Q: The target is a polymer-forming cytoskeletal protein, with this sequence: MFNRENKLEKFKDAETVIGASIKVKGNFHGQGNIIIEGTLEGSLKTDASIFIGEKAKVVAAVEARDLIVNGEIKGNTKVKNYLSLGGTAKINGDVQYGVLSIEKGAIINGQLLATGEPGKKGTEKEEENENKLIEE

The starting design is a 92-residue minibinder: SSIELIIDIGGYTVIINFYEEDEELLSRILARYGRRLSEEHRRFEEELAKDPREGVRRILEKVREAFADELDMTFEIGDNGEVEVVVRAKHN

A model of the two together, with the target as the first chain:
């Protein structure tokens, strides 16, 4: 189990911080780590990691390599590698991830789909739901 | 399309509009203000309580001056508790 300080260590050099009093509306694309403590509506995407703080409210499609959630997300979430849900996390929407960690108290209302390396289930090497992920 | 920052300051809803191509400028503003917001908030808190309209104006003018070499900023403070701000990156 990761403690809170370890989870935040990879965010020391975060490129973008959206503070608690800030609301962003639109399509926000970054290349570096993003910390959300405020509100975002629209879409949120980065090639790196996203941290969603306890008081943050995100109404968006979210796409990231790694995602740590302590706040609220309404919308579909696509995480390439690691998804961590803290005990205060609340997600309303479908969630795709490589590896999932859930603390006691997290709330998820939607479908969960583990999309690791192709062929991880020991069946066909192709994922039948790959086109569904693009559609959602 | 555009990106909007919506910030509640002194009872005003401040709406700052950026063009999508100016996302890098937006990121730099957020990096500067996101880390120092509590300091700026405390600095202007008393002034905002006494004269919210003038307090908001001074905050926006401070931001404009801080990035004067990089952006053009225009804003209009409405009677309805809203402030519309348009930001454009300067071209050399």
């Amino acid at each position: 189990m990761f403690n809170r300080e370890n989870k935040l260590e990879k965010f020391k050099d975060a490129e973008t911080v959206i503070g608690a009093s800030i609301k962003v509306k639109g399509n926000f694309h970054g290349q570096g780590n993003i910390i959300i403590e405020g509100t975002l509506e629209g879409s949120l995407k980065t090639d790196a990691s996203i941290f969603i703080g306890e008081k943050a409210k995100v109404v968006a499609a979210v796409e990231a390599r790694d995602l740590i959630v302590n706040g609220e997300i309404k919308g579909n979430t696509k995480v390439k590698n690691y998804l961590s849900l803290g005990g205060t996390a609340k997600i309303n929407g479908d969630v795709q991830y490589g590896v999932l960690s859930i603390e006691k108290g997290a709330i998820i209302n939607g479908q969960l789909l583990a999309t690791g390396e192709p062929g991880k289930k020991g069946t066909e090497k192709e994922e039948e739901n790959e086109n569904k992920l693009i559609e959602e | 399309s555009s990106i909007e920052l919506i910030i509640d300051i002194g009872g005003y809803t401040v709406i700052i509009n950026f063009y999508e191509e100016d996302e890098e400028l937006l990121s730099r503003i957020l990096a500067r203000y996101g880390r120092r917001l509590s300091e700026e908030h405390r600095r202007f808190e008393e002034e905002l309580a006494k004269d919210p309209r003038e307090g908001v104006r001074r905050i926006l003018e401070k931001v404009r001056e801080a990035f004067a070499d990089e952006l053009d900023m225009t804003f209009e403070i409405g009677d309805n508790g809203e402030v519309e701000v348009v930001v454009r990156a300067k071209h050399n």

Where do they meet?

A: The site spans target residues Ala14 to Gln31, mostly in strands. The binder's first strand pairs with the backbone of target Lys23 and Lys25, and its first helix rests against nearby side chains. All structures and binding outcomes here are computed, not measured.

Q: How do the binder mutations Asp8Pro and Leu30Phe change affinity?

A: They probably raise it greatly, and this variant becomes the current lead. On the strand, Pro8 settles against target Ser21, which aspartate only grazed. On the helix, position 30 trades target Thr16 for Val24 and Phe28, hydrophobic partners suited to an aromatic ring. The binder shifts, losing Glu23's contacts with target His29. Binder Ser27 now meets target Phe28 and hydrogen-bonds to the His29 backbone, while binder Glu24 bonds to target Gln31.

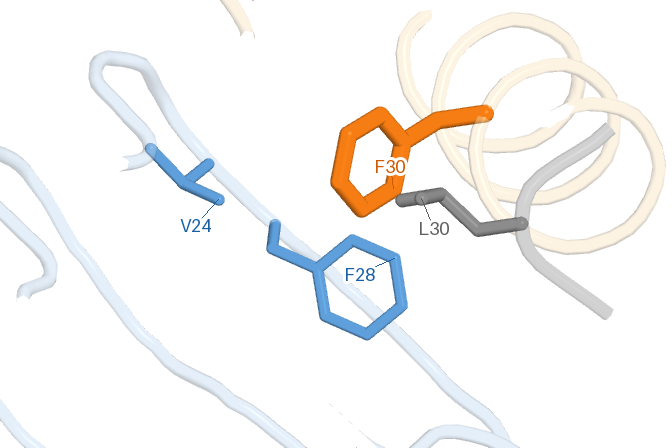
Leu30Phe beside target Val24 and Phe28, with the old side chain gray, the new one orange and target residues blue. These views use one predicted model apiece and draw its polar contacts as dashes; the discussion ignores those that don't recur across predictions.

Q: Would Ser2Glu with Pro8Thr make the binder better?

A: Probably not; it looks far worse. Position 2 only skims the target either way, while Thr8 loses proline's contact with target Ser21, the likelier cost.

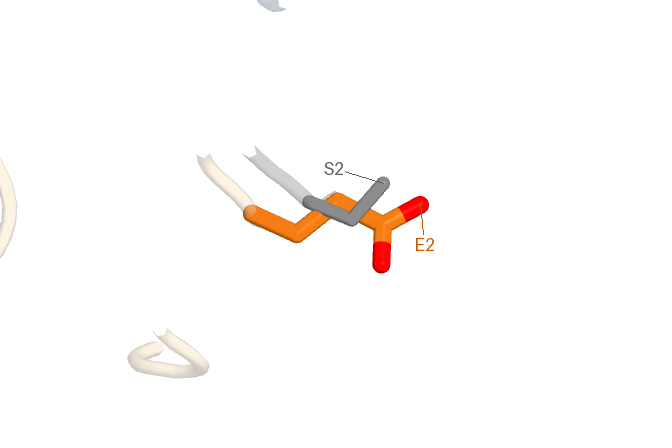
Ser2Glu, with no target residue near enough to draw.

Q: Would Glu4Tyr with Ile7Leu be a step backward?

A: Yes, predicted binding worsens sharply. Tyr4 keeps the backbone bond to target Lys25 and lies against it, but cannot replace glutamate's salt bridge. Leu7 hardly reaches target Ile22, where isoleucine fitted closely. Either loss could matter.

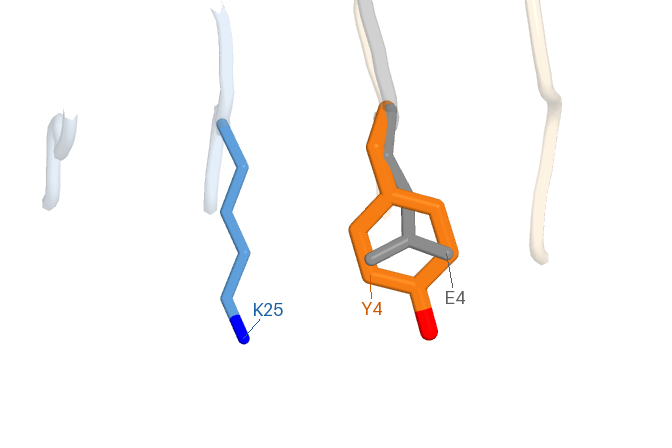
Glu4Tyr beside target Lys25.

Q: What do Ile6Glu and Ser27Val do to affinity?

A: They probably lower it greatly. In the current lead, Ile6 pairs with the backbone of target Lys23, and Ser27 bonds to target His29. Valine has no hydroxyl to offer, but the variant cannot be placed reliably, so that explanation is tentative.

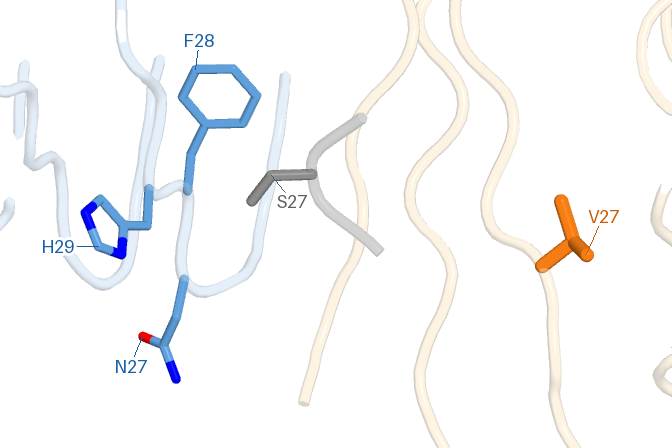
Ser27Val overlaid on the current lead's pose, near target Asn27, Phe28 and His29.

Q: Would Ser2Leu with Phe30Met improve things?

A: Probably not; it looks much worse. Leu2 stays peripheral. Met30 turns from target Val24 and Phe28 to Thr16, Val17 and Ile18, and binder Glu24 and Ser27 lose their hydrogen bonds. Contacts gained elsewhere apparently do not compensate.

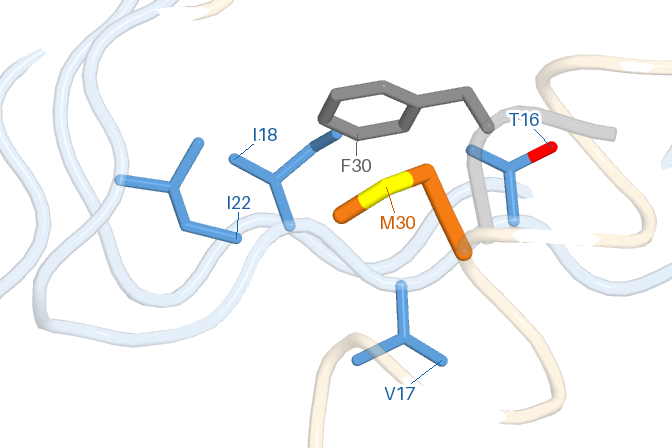
Phe30Met among target Thr16, Val17, Ile18 and Ile22.

Q: Would Pro8Leu with Ser27Met set the binder back?

A: Yes, a long way, in the prediction. Both replace compact residues that touch the target, so crowding is plausible, though there is no dependable pose to confirm it.

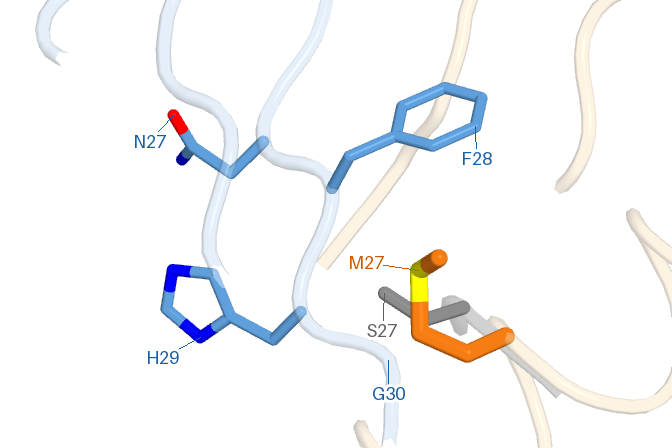
Ser27Met near target Asn27, Phe28, His29 and Gly30.

Q: How does affinity respond to Ser2Gln with Glu23Leu?

A: It probably falls steeply, and the binder's placement becomes uncertain. Ser2 and the helix residue Glu23 only brush the target in the current lead, so their contacts do not explain the drop.

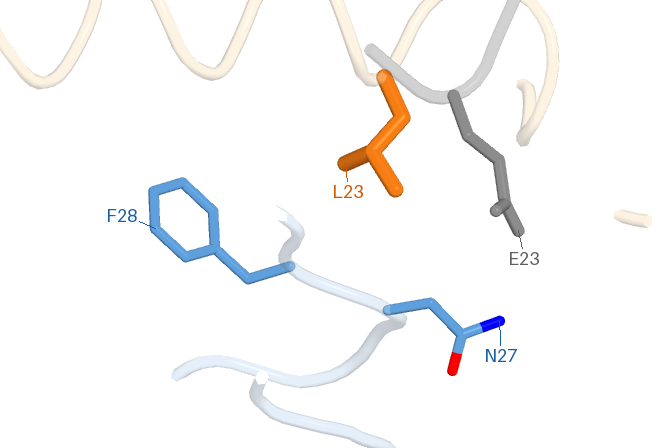
Glu23Leu overlaid on the current lead's pose, near target Asn27 and Phe28.

Q: Would Ile3Ser with Ile6Leu help?

A: Probably not; it looks far worse, with no clear docking arrangement. Ile3 touches the target only lightly, and Ile6 bonds through its backbone, so the contacts offer little explanation.

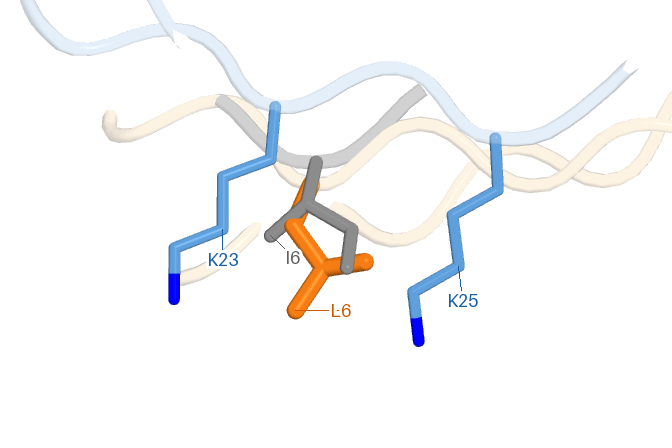
Ile6Leu overlaid on the current lead's pose, near target Lys23 and Lys25.

Q: Would Ile7Phe with Glu23Trp lose ground?

A: Yes, modelled binding is much weaker. Phenylalanine may fit poorly where Ile7 meets target Ile22, and tryptophan adds bulk near target Asn27. The pose is too uncertain to say more.

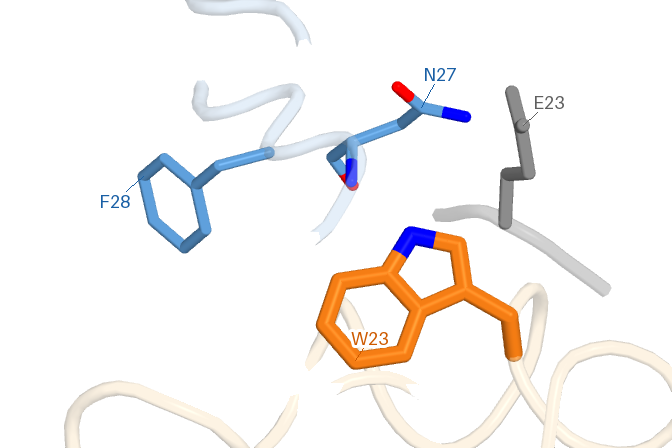
Glu23Trp overlaid on the current lead's pose, near target Asn27 and Phe28.

Q: How do Ile6Trp and Ser27Lys affect affinity?

A: They probably reduce it greatly. Trp6 keeps the backbone bond and adds packing against target Lys23. Lys27 leans on target His29 but loses serine's hydrogen bond and its contact with target Phe28. Bonds from binder Glu24 and Arg35 to target Gln31 and Glu15 also disappear, suggesting a poorly seated helix.

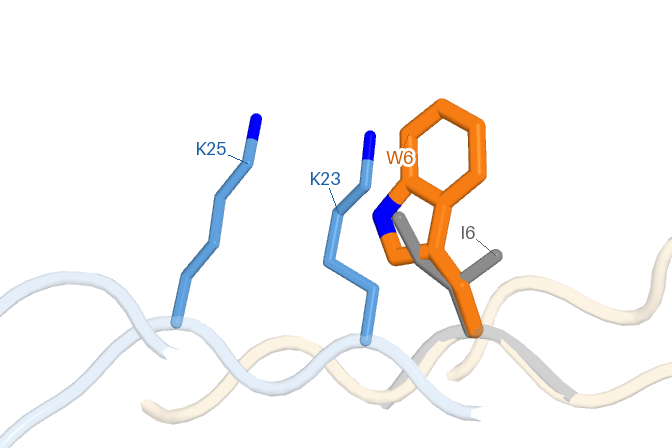
Ile6Trp beside target Lys23 and Lys25.

Q: Would Ile6Asp with Arg35Phe make a better binder?

A: Probably not; it looks worse. Asp6 preserves the strand pairing, but on the helix, Phe35 cannot donate arginine's hydrogen bond to the backbone of target Glu15 and finds no lasting contact instead.

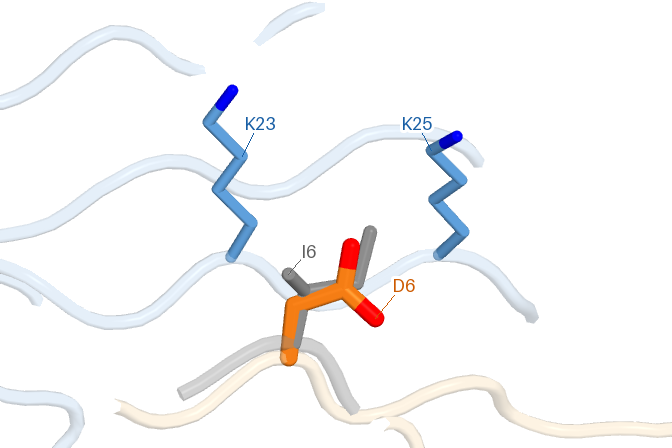
Ile6Asp beside target Lys23 and Lys25.

Q: Would Phe30Leu with Gly55Ala be a setback?

A: Yes, expected binding drops sharply. Leu30 returns to target Thr16, the binder shifts, and its Glu24 and Ser27 lose their hydrogen bonds. Position 55, on the second helix, stays off the interface. The resemblance to Met30 suggests that the aromatic ring helps position the first helix.

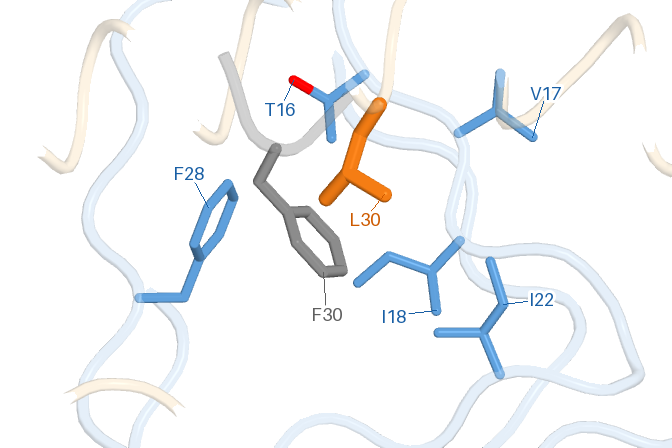
Phe30Leu among target Thr16, Val17, Ile18, Ile22 and Phe28.

Q: What happens to affinity with Leu5Ile and Ser27Phe?

A: It probably drops a great deal. Isoleucine reshapes the strand side chain resting on target Ile22, and phenylalanine may be too large for position 27. No reliable pose emerges to test either idea.

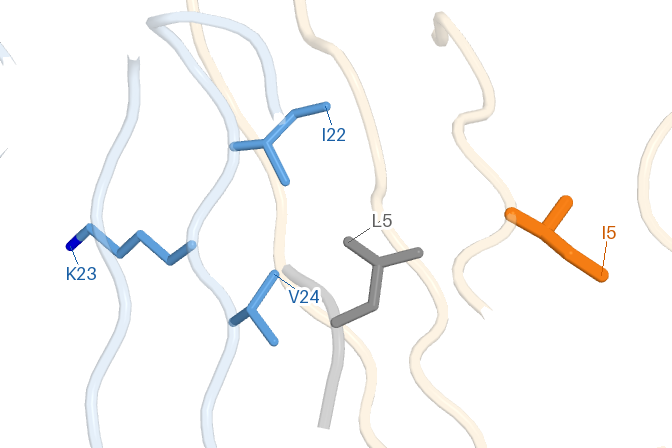
Leu5Ile overlaid on the current lead's pose, near target Ile22, Lys23 and Val24.

Q: Would Leu5Arg with Glu23Asp be an improvement?

A: Probably not; it looks far worse, and its placement is unresolved. Asp23 shortens a marginal side chain, while Arg5 puts a charge where leucine meets hydrophobic target Ile22, plausibly the greater problem.

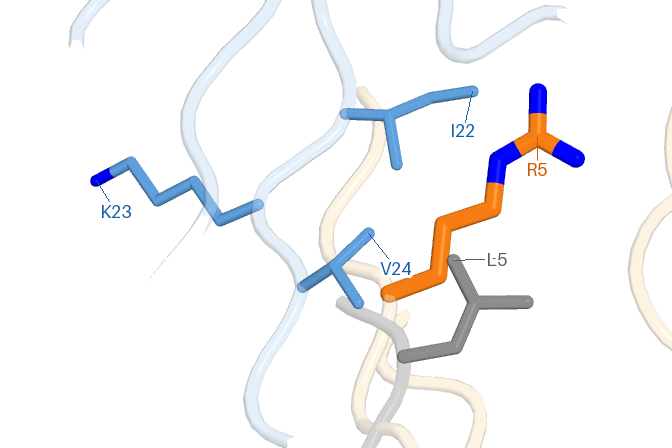
Leu5Arg near target Ile22, Lys23 and Val24.

Q: Would Ile6Glu with Pro52Met move the design backward?

A: Yes, predicted binding is far weaker, with no trustworthy pose. Ile6 bonds through its backbone and Pro52, on the second helix, has no steady target contact, so the interface leaves this unexplained.

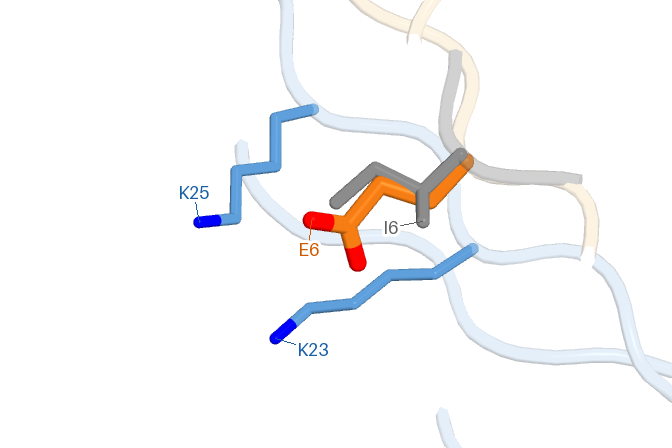
Ile6Glu near target Lys23 and Lys25.

Q: How does Ile6Glu with Ile7Met change affinity?

A: It probably raises it, and both mutations join the current lead. Glu6 keeps its backbone bond and now lies against target Lys23, whose positive charge may suit it. Met7 maintains the contact with target Ile22. Since Glu6 also appears in two much poorer variants, the accompanying mutation seems to matter.

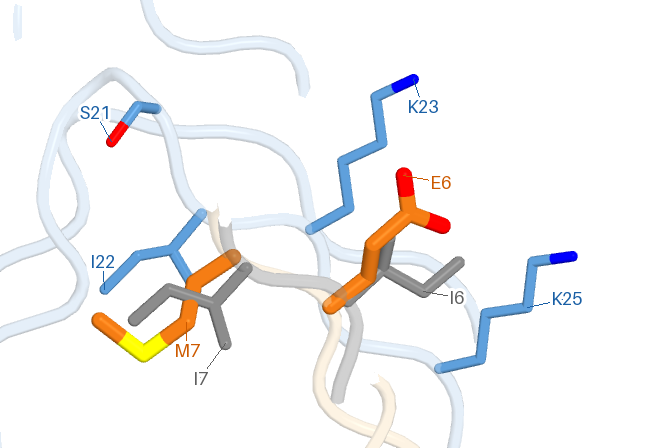
Ile6Glu and Ile7Met beside target Ser21, Ile22, Lys23 and Lys25.

Q: Would Ser27Ala with Gly34Leu make the binder better?

A: Probably, yes, and both are kept. Ala27 gives up serine's contacts with target His29 but stays against target Phe28, so small size may matter more than the hydroxyl. Farther along the helix, Leu34 reaches hydrophobic target Ile18 and Ile22, where glycine had no stable contact. Binder Ile3, Glu24 and Ala31 also gain packing. Neither mutation can be credited alone.

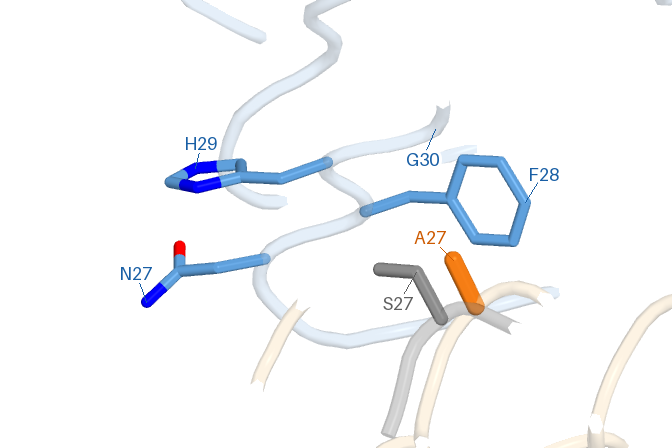
Ser27Ala near target Asn27, Phe28, His29 and Gly30.

Q: Which design comes out best overall?

A: The one carrying Ile6Glu, Ile7Met, Asp8Pro, Ser27Ala, Leu30Phe and Gly34Leu. It is predicted to bind far better than the start, with a confidently modelled interface. Its sequence is: SSIELEMPIGGYTVIINFYEEDEELLARIFARYLRRLSEEHRRFEEELAKDPREGVRRILEKVREAFADELDMTFEIGDNGEVEVVVRAKHN

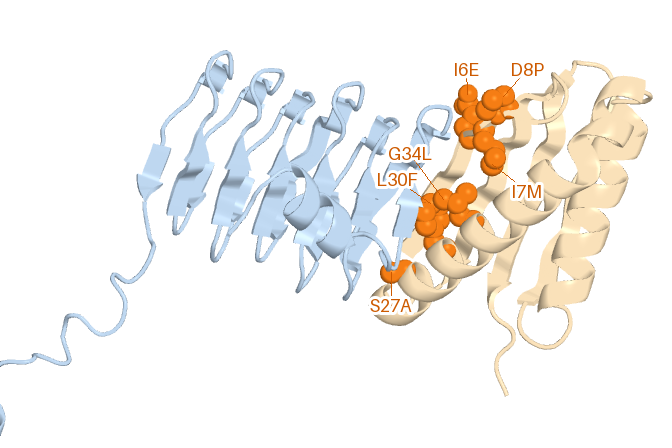
The whole complex, with the target pale blue, the binder pale orange and side chains that differ from the start as orange spheres.

Q: What does this target want from a binder?

A: The predictions favor a paired strand beside a closely fitting helix. On the strand, Glu4 and Glu6 bond to the backbone of target Lys25 and Lys23, placing acidic side chains near both lysines. Hydrophobic Leu5 covers target Ile22, and compact Pro8 meets target Ser21.

On the helix, they favor a small residue at 27 against target Phe28, phenylalanine at 30 against target Thr16, Ile18, Val24 and Phe28, and leucine at 34 against target Ile18 and Ile22. Polar Glu23, Glu24 and Arg35 flank this patch, hydrogen-bonding to target His29, Gln31 and the Ala14 backbone, respectively.

They disfavor larger residues at 27, leucine or methionine at 30, a positive charge at 5, and replacing Glu4, Pro8 or Arg35. Because the mutations come in pairs, each single-position preference remains an inference.